# Nanobody design against a Roadblock/LAMTOR2 domain-containing protein

The target is a Roadblock/LAMTOR2 domain-containing protein from a Thermoproteota archaeon.

Target sequence: MFREVSLSERLERLLKLLTNDCPNVEAAALVSTDGLIMASALNGDADEDKVAAMSAALLSVAEKIGRELGRGDFEAAIVRGSEGLAIVTPVDSEALLVVLAGKRSRLGLILYEMKHVSNMLKQELKGVQPL

Starting nanobody, numbered sequentially along the chain: QVQLVETGGGLVQAGGSLRLSCATSGFSVSLARSGWYRQAPGKERELVASIGRGGRTYYADSVKGRFTISRDNAKNTISLEMNSLKPDDTAVYYCNILIFGRGVENNWGQGTQVTVSS

Predicted complex (target, then binder):
Amino acid sequence: MFREVSLSERLERLLKLLTNDCPNVEAAALVSTDGLIMASALNGDADEDKVAAMSAALLSVAEKIGRELGRGDFEAAIVRGSEGLAIVTPVDSEALLVVLAGKRSRLGLILYEMKHVSNMLKQELKGVQPL
Amino acid sequence: QVQLVETGGGLVQAGGSLRLSCATSGFSVSLARSGWYRQAPGKERELVASIGRGGRTYYADSVKGRFTISRDNAKNTISLEMNSLKPDDTAVYYCNILIFGRGVENNWGQGTQVTVSS
Repeated sequence: MFREVSLSERLERLLKLLTNDCPNVEAAALVSTDGLIMASALNGDADEDKVAAMSAALLSVAEKIGRELGRGDFEAAIVRGSEGLAIVTPVDSEALLVVLAGKRSRLGLILYEMKHVSNMLKQELKGVQPL
Repeated sequence: QVQLVETGGGLVQAGGSLRLSCATSGFSVSLARSGWYRQAPGKERELVASIGRGGRTYYADSVKGRFTISRDNAKNTISLEMNSLKPDDTAVYYCNILIFGRGVENNWGQGTQVTVSS
């Protein structure tokens, strides 16, 4: 009964702050920069592996744009489609926070909450002591 | 079962060099994010350097230009080359691998002491 909460579970709980507390956020995921899922809070039809792979590909292009066009370090990539938003932001040098949100999403609010959750995810990934 | 064993620590004079090595077993280092952390007495553990599955590296500002992380997939080892050492680098250094794809697992070594004398 009384196992300690795993790193995976702690990361999932943090992602659920986005899906539970941000209006119109449909999915949140923590993914590696090389395209692997690390943790997710996905409701409905989102495919974890597809989200991870596409986010890494998007990062690759976004970083190149920032570097080649003098825009600086990557801070966010946003795809606005007819059915909503896909937003990718950094957590640390090796991890990304990804949000999928619906049509009537408030981008500014979502970005603000993603920054807050990103900081908490970063602290969890740093580790504190061996478990 | 994943096991990590650090070696290469010791006492060195300021300006000197050390090379830390982390022997790993039970998992291929090519499939994990790997890192070196350090903890000085009375301080929190801090990330010193990491290397991702794709080879991306990160360095803390305090060690940039002086430390180099590397990975040898054939030997299944992670190394930290430390140059121009300062007394402030004195700490226990821990090897870490972060495994994911079936959840996320942190795995830590026992640590190796590095002491830099002035």

All structures and outcomes here are computed predictions, untested by experiment.

## 1. F100->I and G101->M

With F100->I and G101->M in CDR3, the nanobody ranks worse than the starting design, which remains the reference. F100 lies against target S32, L36 and M38, and G101 grazes target I37. The variant has no reliable pose. Isoleucine may cover this largely nonpolar patch less well, or methionine may crowd the loop.

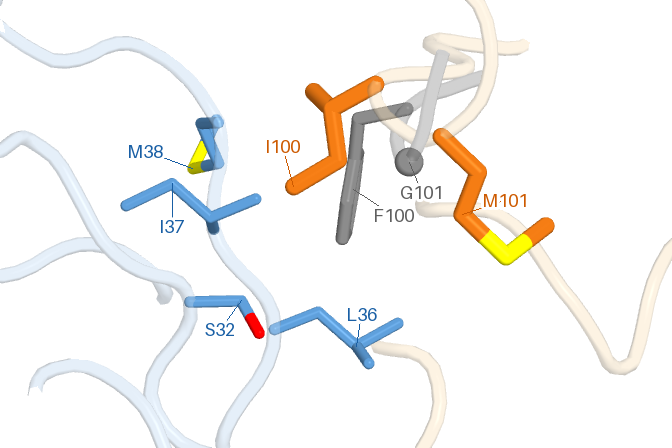
F100->I and G101->M overlaid on the reference pose near target S32, L36, I37 and M38, with old side chains gray, new ones orange and target residues blue. Throughout, dashed lines are the polar contacts of just the one model drawn; a bond that most other predictions lack is treated as absent in the text.

## 2. G52->Y and L98->Y

Pairing G52->Y in CDR2 with L98->Y in CDR3 also ranks worse. In the reference, G52 just reaches target E94, and L98 brushes target L7, M38 and L125. The model cannot place the variant with confidence. A large, polar-tipped ring may fit poorly among those three hydrophobic residues, though either tyrosine could be responsible.

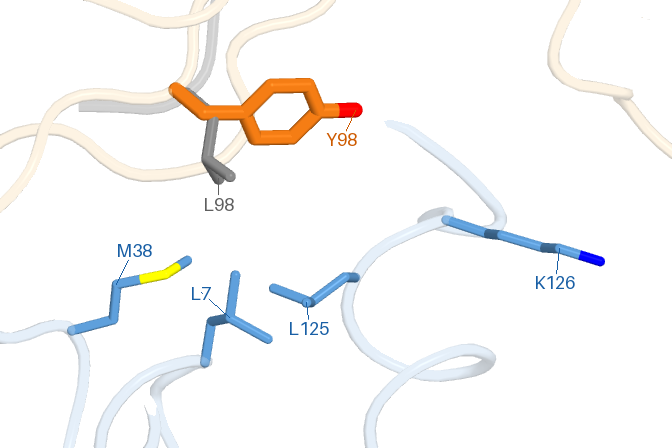
L98->Y overlaid on the reference pose near target L7, M38, L125 and K126.

## 3. G52->Y and E105->T

G52->Y with E105->T in CDR3 ranks far better and becomes the reference. Y52 rests against target E94, while T105 lightly touches target L7, where E105 had no stable contact.

The pose shifts, and binder R53 gains a salt bridge, a backbone hydrogen bond and packing with target E94. Three contacts go: binder R53 with target L36, binder R56 with target E63, and binder Y58 with target S93. A closer grip on E94 plausibly explains the gain, though neither replacement is isolated. The result also points to L98->Y as the likelier problem in step 2.

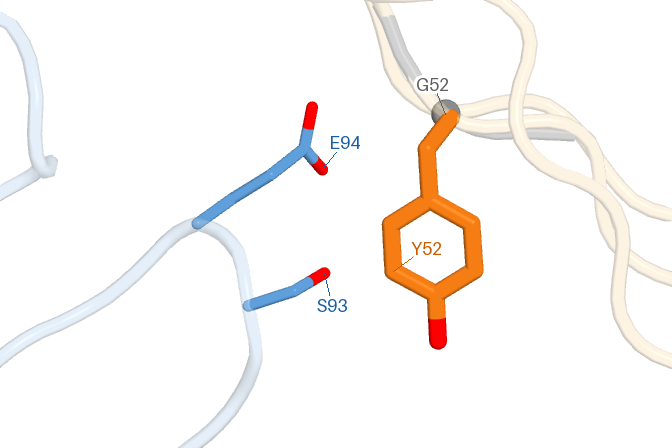
G52->Y beside target S93 and E94, with the earlier binder overlaid on this variant's pose.

## 4. R33->K and Y52->H

R33->K in CDR1 and Y52->H make the design far less likely to bind, by the model. Binder R33 forms salt bridges with target D92 and E94, and both it and Y52 lean on E94. No dependable pose remains. Lysine keeps the charge but lacks arginine's broad, forked tip, which may be needed to span two carboxylates. The smaller histidine ring could also contribute.

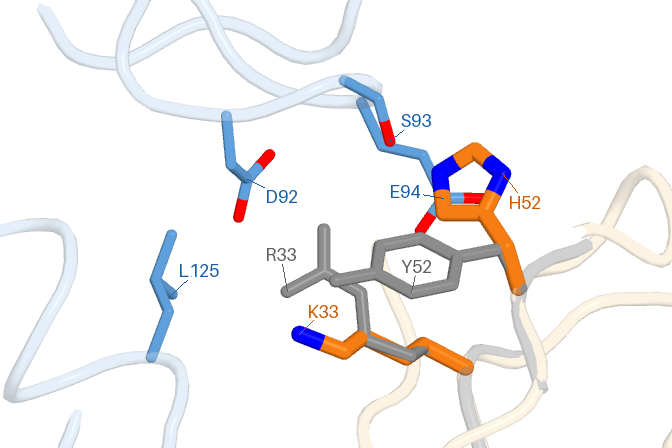
R33->K and Y52->H overlaid on the reference pose near target D92, S93, E94 and L125.

## 5. R102->G and N106->E

The CDR3 replacements R102->G and N106->E rank better, and both are carried forward. Position 102 gives up its packing on target I37 and its salt bridges with target E48 and D49, but keeps its backbone hydrogen bond to I37. Binder G101 and G103 now bond to that backbone too. E106 sits against target L7 as N106 did, while binder Y37 stops packing against target K126.

Three consecutive glycines may let the loop settle along the target's backbone, outweighing the lost salt bridges. The glutamate's share is unknown.

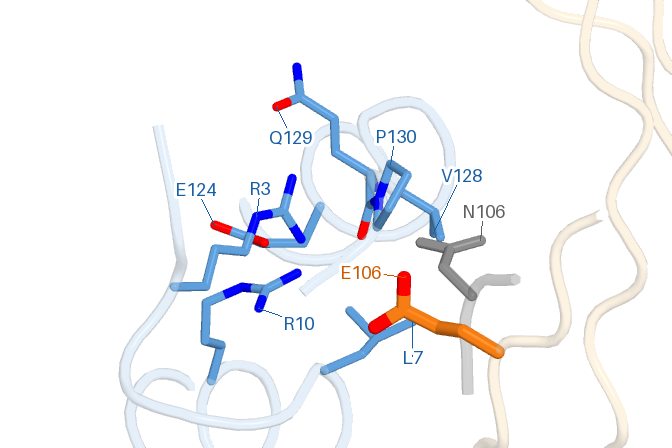
N106->E among target R3, L7, R10, E124, V128, Q129 and P130.

## 6. Y52->A and T105->Q

Y52->A with T105->Q ranks worse. Alanine still meets target E94, neither residue at binder position 105 holds a lasting contact, and binder F100 gains contact with target S32. These contacts do not explain the decline, although alanine offers less surface than tyrosine.

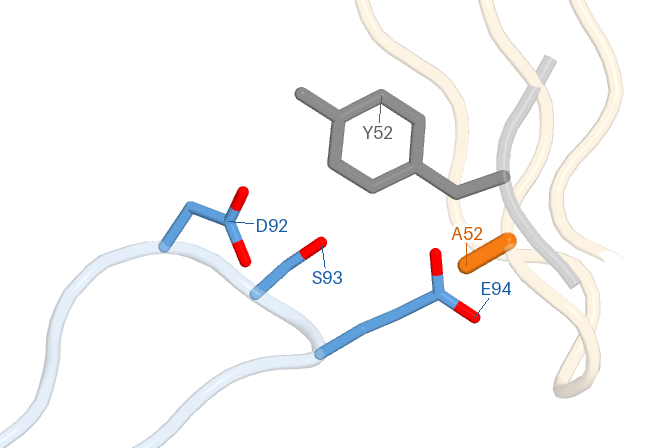
Y52->A beside target D92, S93 and E94.

## 7. R53->G and E106->F

The design ranks far worse with R53->G in CDR2 and E106->F. Binder R53 bridges target D34 and E94, and E106 lies on target L7. The variant's placement is uncertain. Glycine removes the positive charge between two acidic loops, a plausible cause, but the bulky phenylalanine may also interfere.

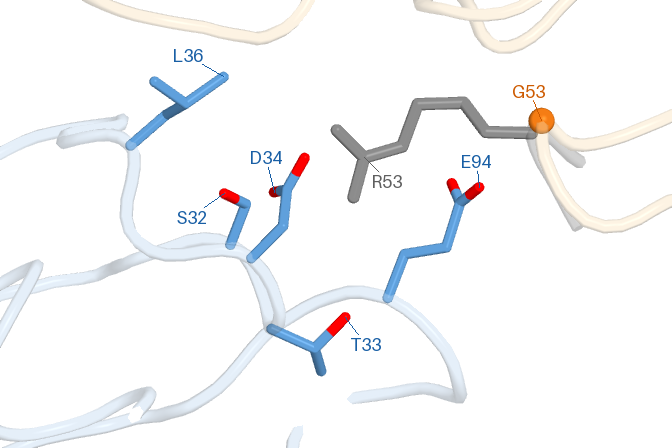
R53->G overlaid on the reference pose near target S32, T33, D34, L36 and E94.

## 8. R53->Y and R56->Y

Two CDR2 replacements, R53->Y and R56->Y, leave the nanobody far less likely to bind, by the model. Y53 fits against target S32, D34 and E94 and hydrogen-bonds to T33 and E94, but cannot form arginine's salt bridges. Y56, like R56, only skims target S93.

Binder G54 gains a backbone hydrogen bond to target E94, yet binder R33 and F100 lose their contacts with it, and binder E106 leaves target L7. Neutral contacts appear to be a poor substitute for charge pairing here.

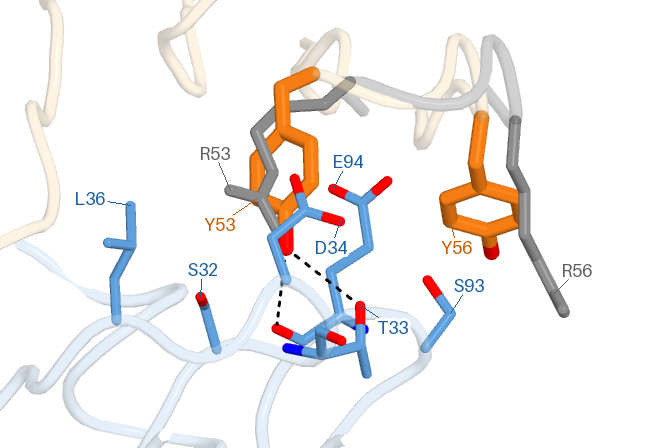
R53->Y and R56->Y near target S32, T33, D34, L36, S93 and E94.

## 9. S28->P and R33->Y

S28->P and R33->Y, both in CDR1, rank far worse. S28 has no persistent contact with the target, whereas R33 pairs with target D92 and E94. The model finds no convincing arrangement. Losing those salt bridges is the more direct explanation, though proline could also reshape the loop.

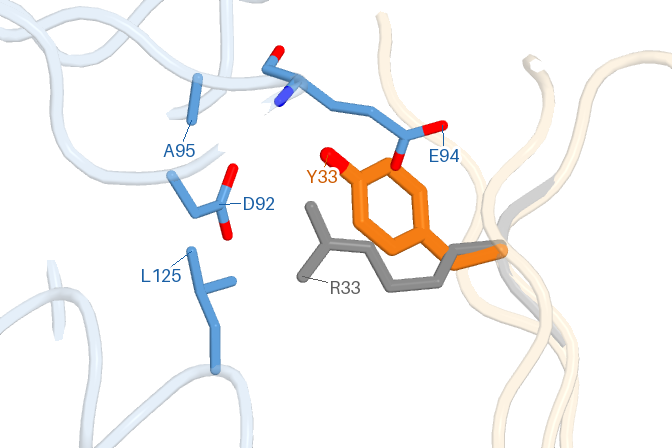
R33->Y overlaid on the reference pose near target D92, E94, A95 and L125.

## 10. R33->Y and Y52->H

Combining R33->Y with Y52->H ranks far worse too. Both positions face target E94 in the reference, and the variant has no trustworthy pose. As in step 4, two neighbouring contacts change at once, so their effects cannot be separated.

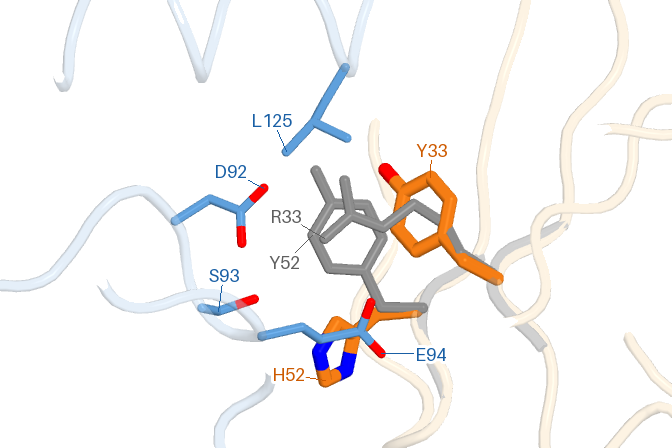
R33->Y and Y52->H overlaid on the reference pose near target D92, S93, E94 and L125.

## 11. Y52->I and G102->E

By the model, Y52->I with G102->E is far less likely to bind. Isoleucine keeps contact with target E94, but E102 brings a negative charge close to target D49. The pose moves, and binder positions 101 and 102 lose their backbone bonds to target I37. Binder V104 leaves target L11, while binder Y58 picks up target V128. Repulsion may be displacing CDR3, which fits the earlier tolerance of arginine and glycine at 102.

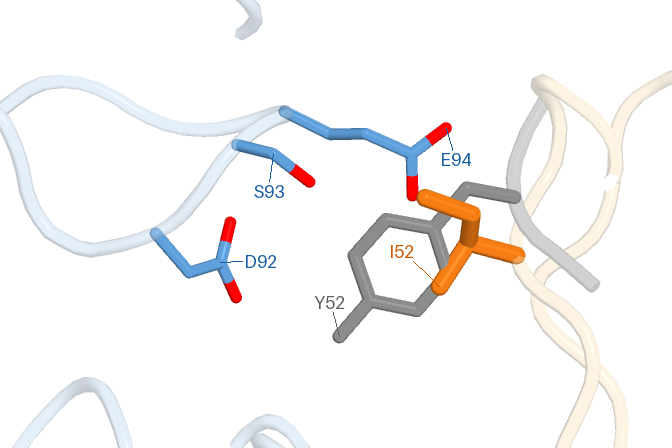
Y52->I beside target D92, S93 and E94.

## 12. R33->Y and N96->H

R33->Y together with N96->H, at the base of CDR3, ranks far worse. N96 makes no regular contact with the target, and the variant cannot be placed reliably. The recurring loss of binder R33's salt bridges to target D92 and E94 is the likely cause.

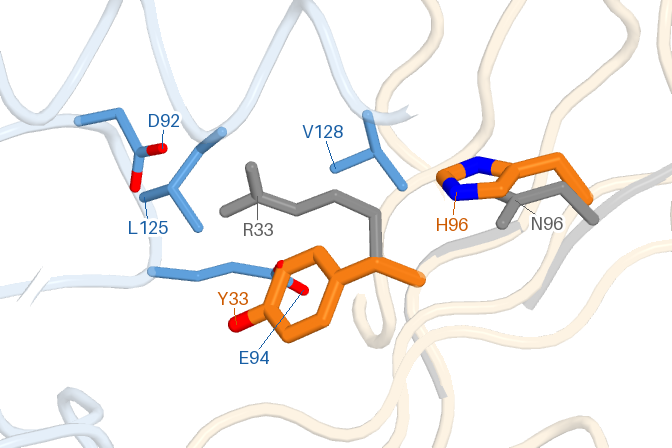
R33->Y and N96->H overlaid on the reference pose near target D92, E94, L125 and V128.

## 13. R33->K and F100->P

With R33->K and F100->P, the ranking is again far worse. The pair alters the salt bridges to target D92 and E94 and removes the ring covering target L36, M38 and E94. No clear pose emerges. Proline may also restrict the backbone just before the binder's glycine run.

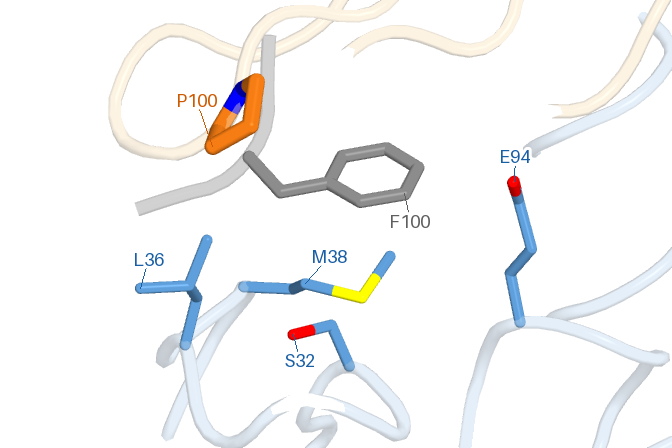
F100->P overlaid on the reference pose near target S32, L36, M38 and E94.

## 14. Y52->M and L98->Y

Y52->M and L98->Y yield a design that ranks far worse. In the reference, Y52 contacts target E94, and L98 lightly meets target L7 and L125. The variant's pose is unresolved, as in step 2. This adds to the suspicion that tyrosine is too large at 98, although methionine at 52 may share the blame.

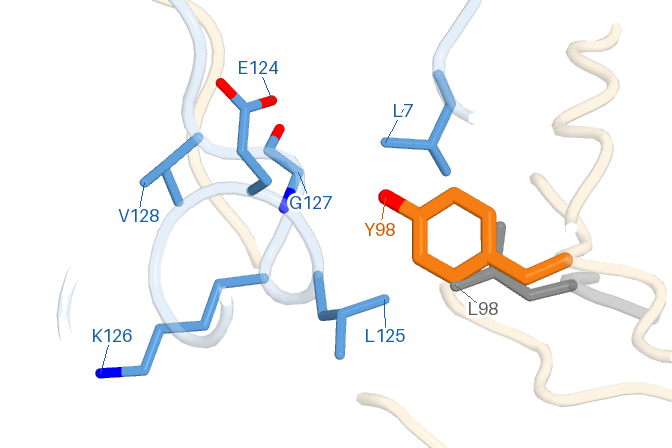
L98->Y near target L7, E124, L125, K126, G127 and V128.

## 15. S28->P and R56->D

S28->P with R56->D ranks better and becomes the reference. P28 stays clear of the target, and D56 grazes target S93 just as arginine did, so the contacts leave the gain unexplained. Proline might steady CDR1. Its tolerance here further implicates R33->Y in step 9.

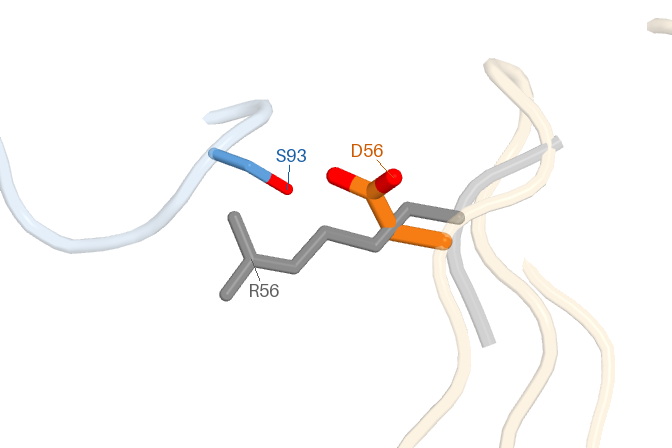
R56->D beside target S93.

## 16. F100->S and E106->W

F100->S and E106->W make binding far less likely, by the model. In the reference, F100 covers target L36, M38 and E94, and E106 touches target L7. The variant has no well-defined pose. Serine probably leaves the hydrophobic patch uncovered, and tryptophan may crowd the helix carrying L7.

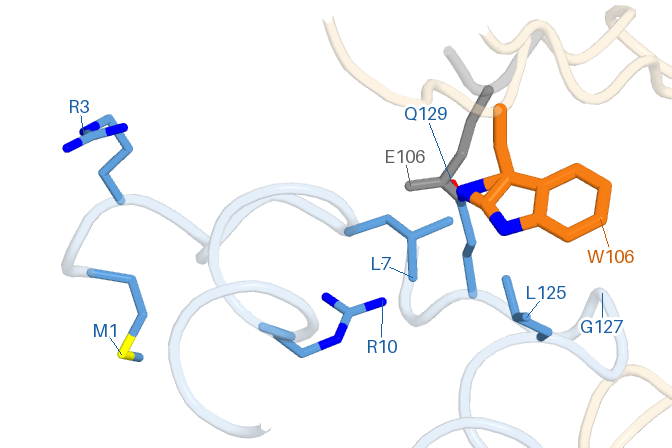
E106->W near target M1, R3, L7, R10, L125, G127 and Q129.

## What the predictions favor

The best design comes from step 15 and carries S28->P, G52->Y, R56->D, R102->G, E105->T and N106->E. It ranks far better than the start, and its predicted interface is confident.

Final sequence: QVQLVETGGGLVQAGGSLRLSCATSGFPVSLARSGWYRQAPGKERELVASIYRGGDTYYADSVKGRFTISRDNAKNTISLEMNSLKPDDTAVYYCNILIFGGGVTENWGQGTQVTVSS

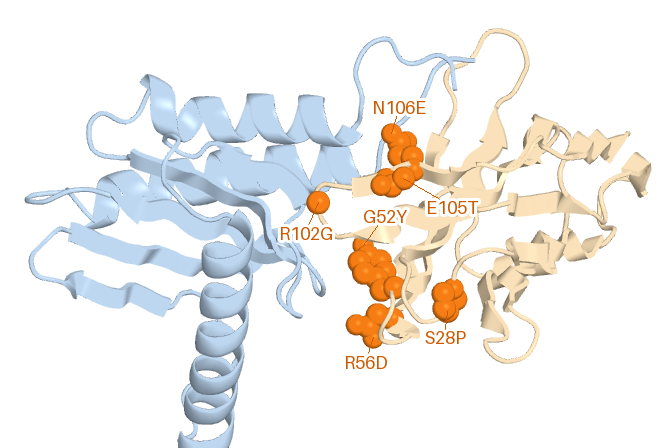
The final complex, with the target pale blue, the binder pale orange and side chains that differ from the start as orange spheres.

The predictions favor arginine at binder positions 33 and 53, pairing with the target's acidic D92, E94 and D34, and tyrosine at 52 against D92 and E94. In CDR3, they favor hydrophobic L98, F100 and V104 over target L7, L11, L36 and M38. Glycines at 101 to 103 bond to the backbone of target I37, V104's backbone bonds to target S8, and E106 rests on target L7. Binder framework residues Y37 and L47, with Y58 in CDR2, hold target K126.

The predictions argue against replacing either arginine, even with lysine at 33, or giving up the ring at 100. They also disfavor a negative charge at 102 near target D49 and aromatic side chains at 98 or 106. Every replacement was tested in a pair, so these preferences are inferences, best supported where the pattern recurs, as at binder R33.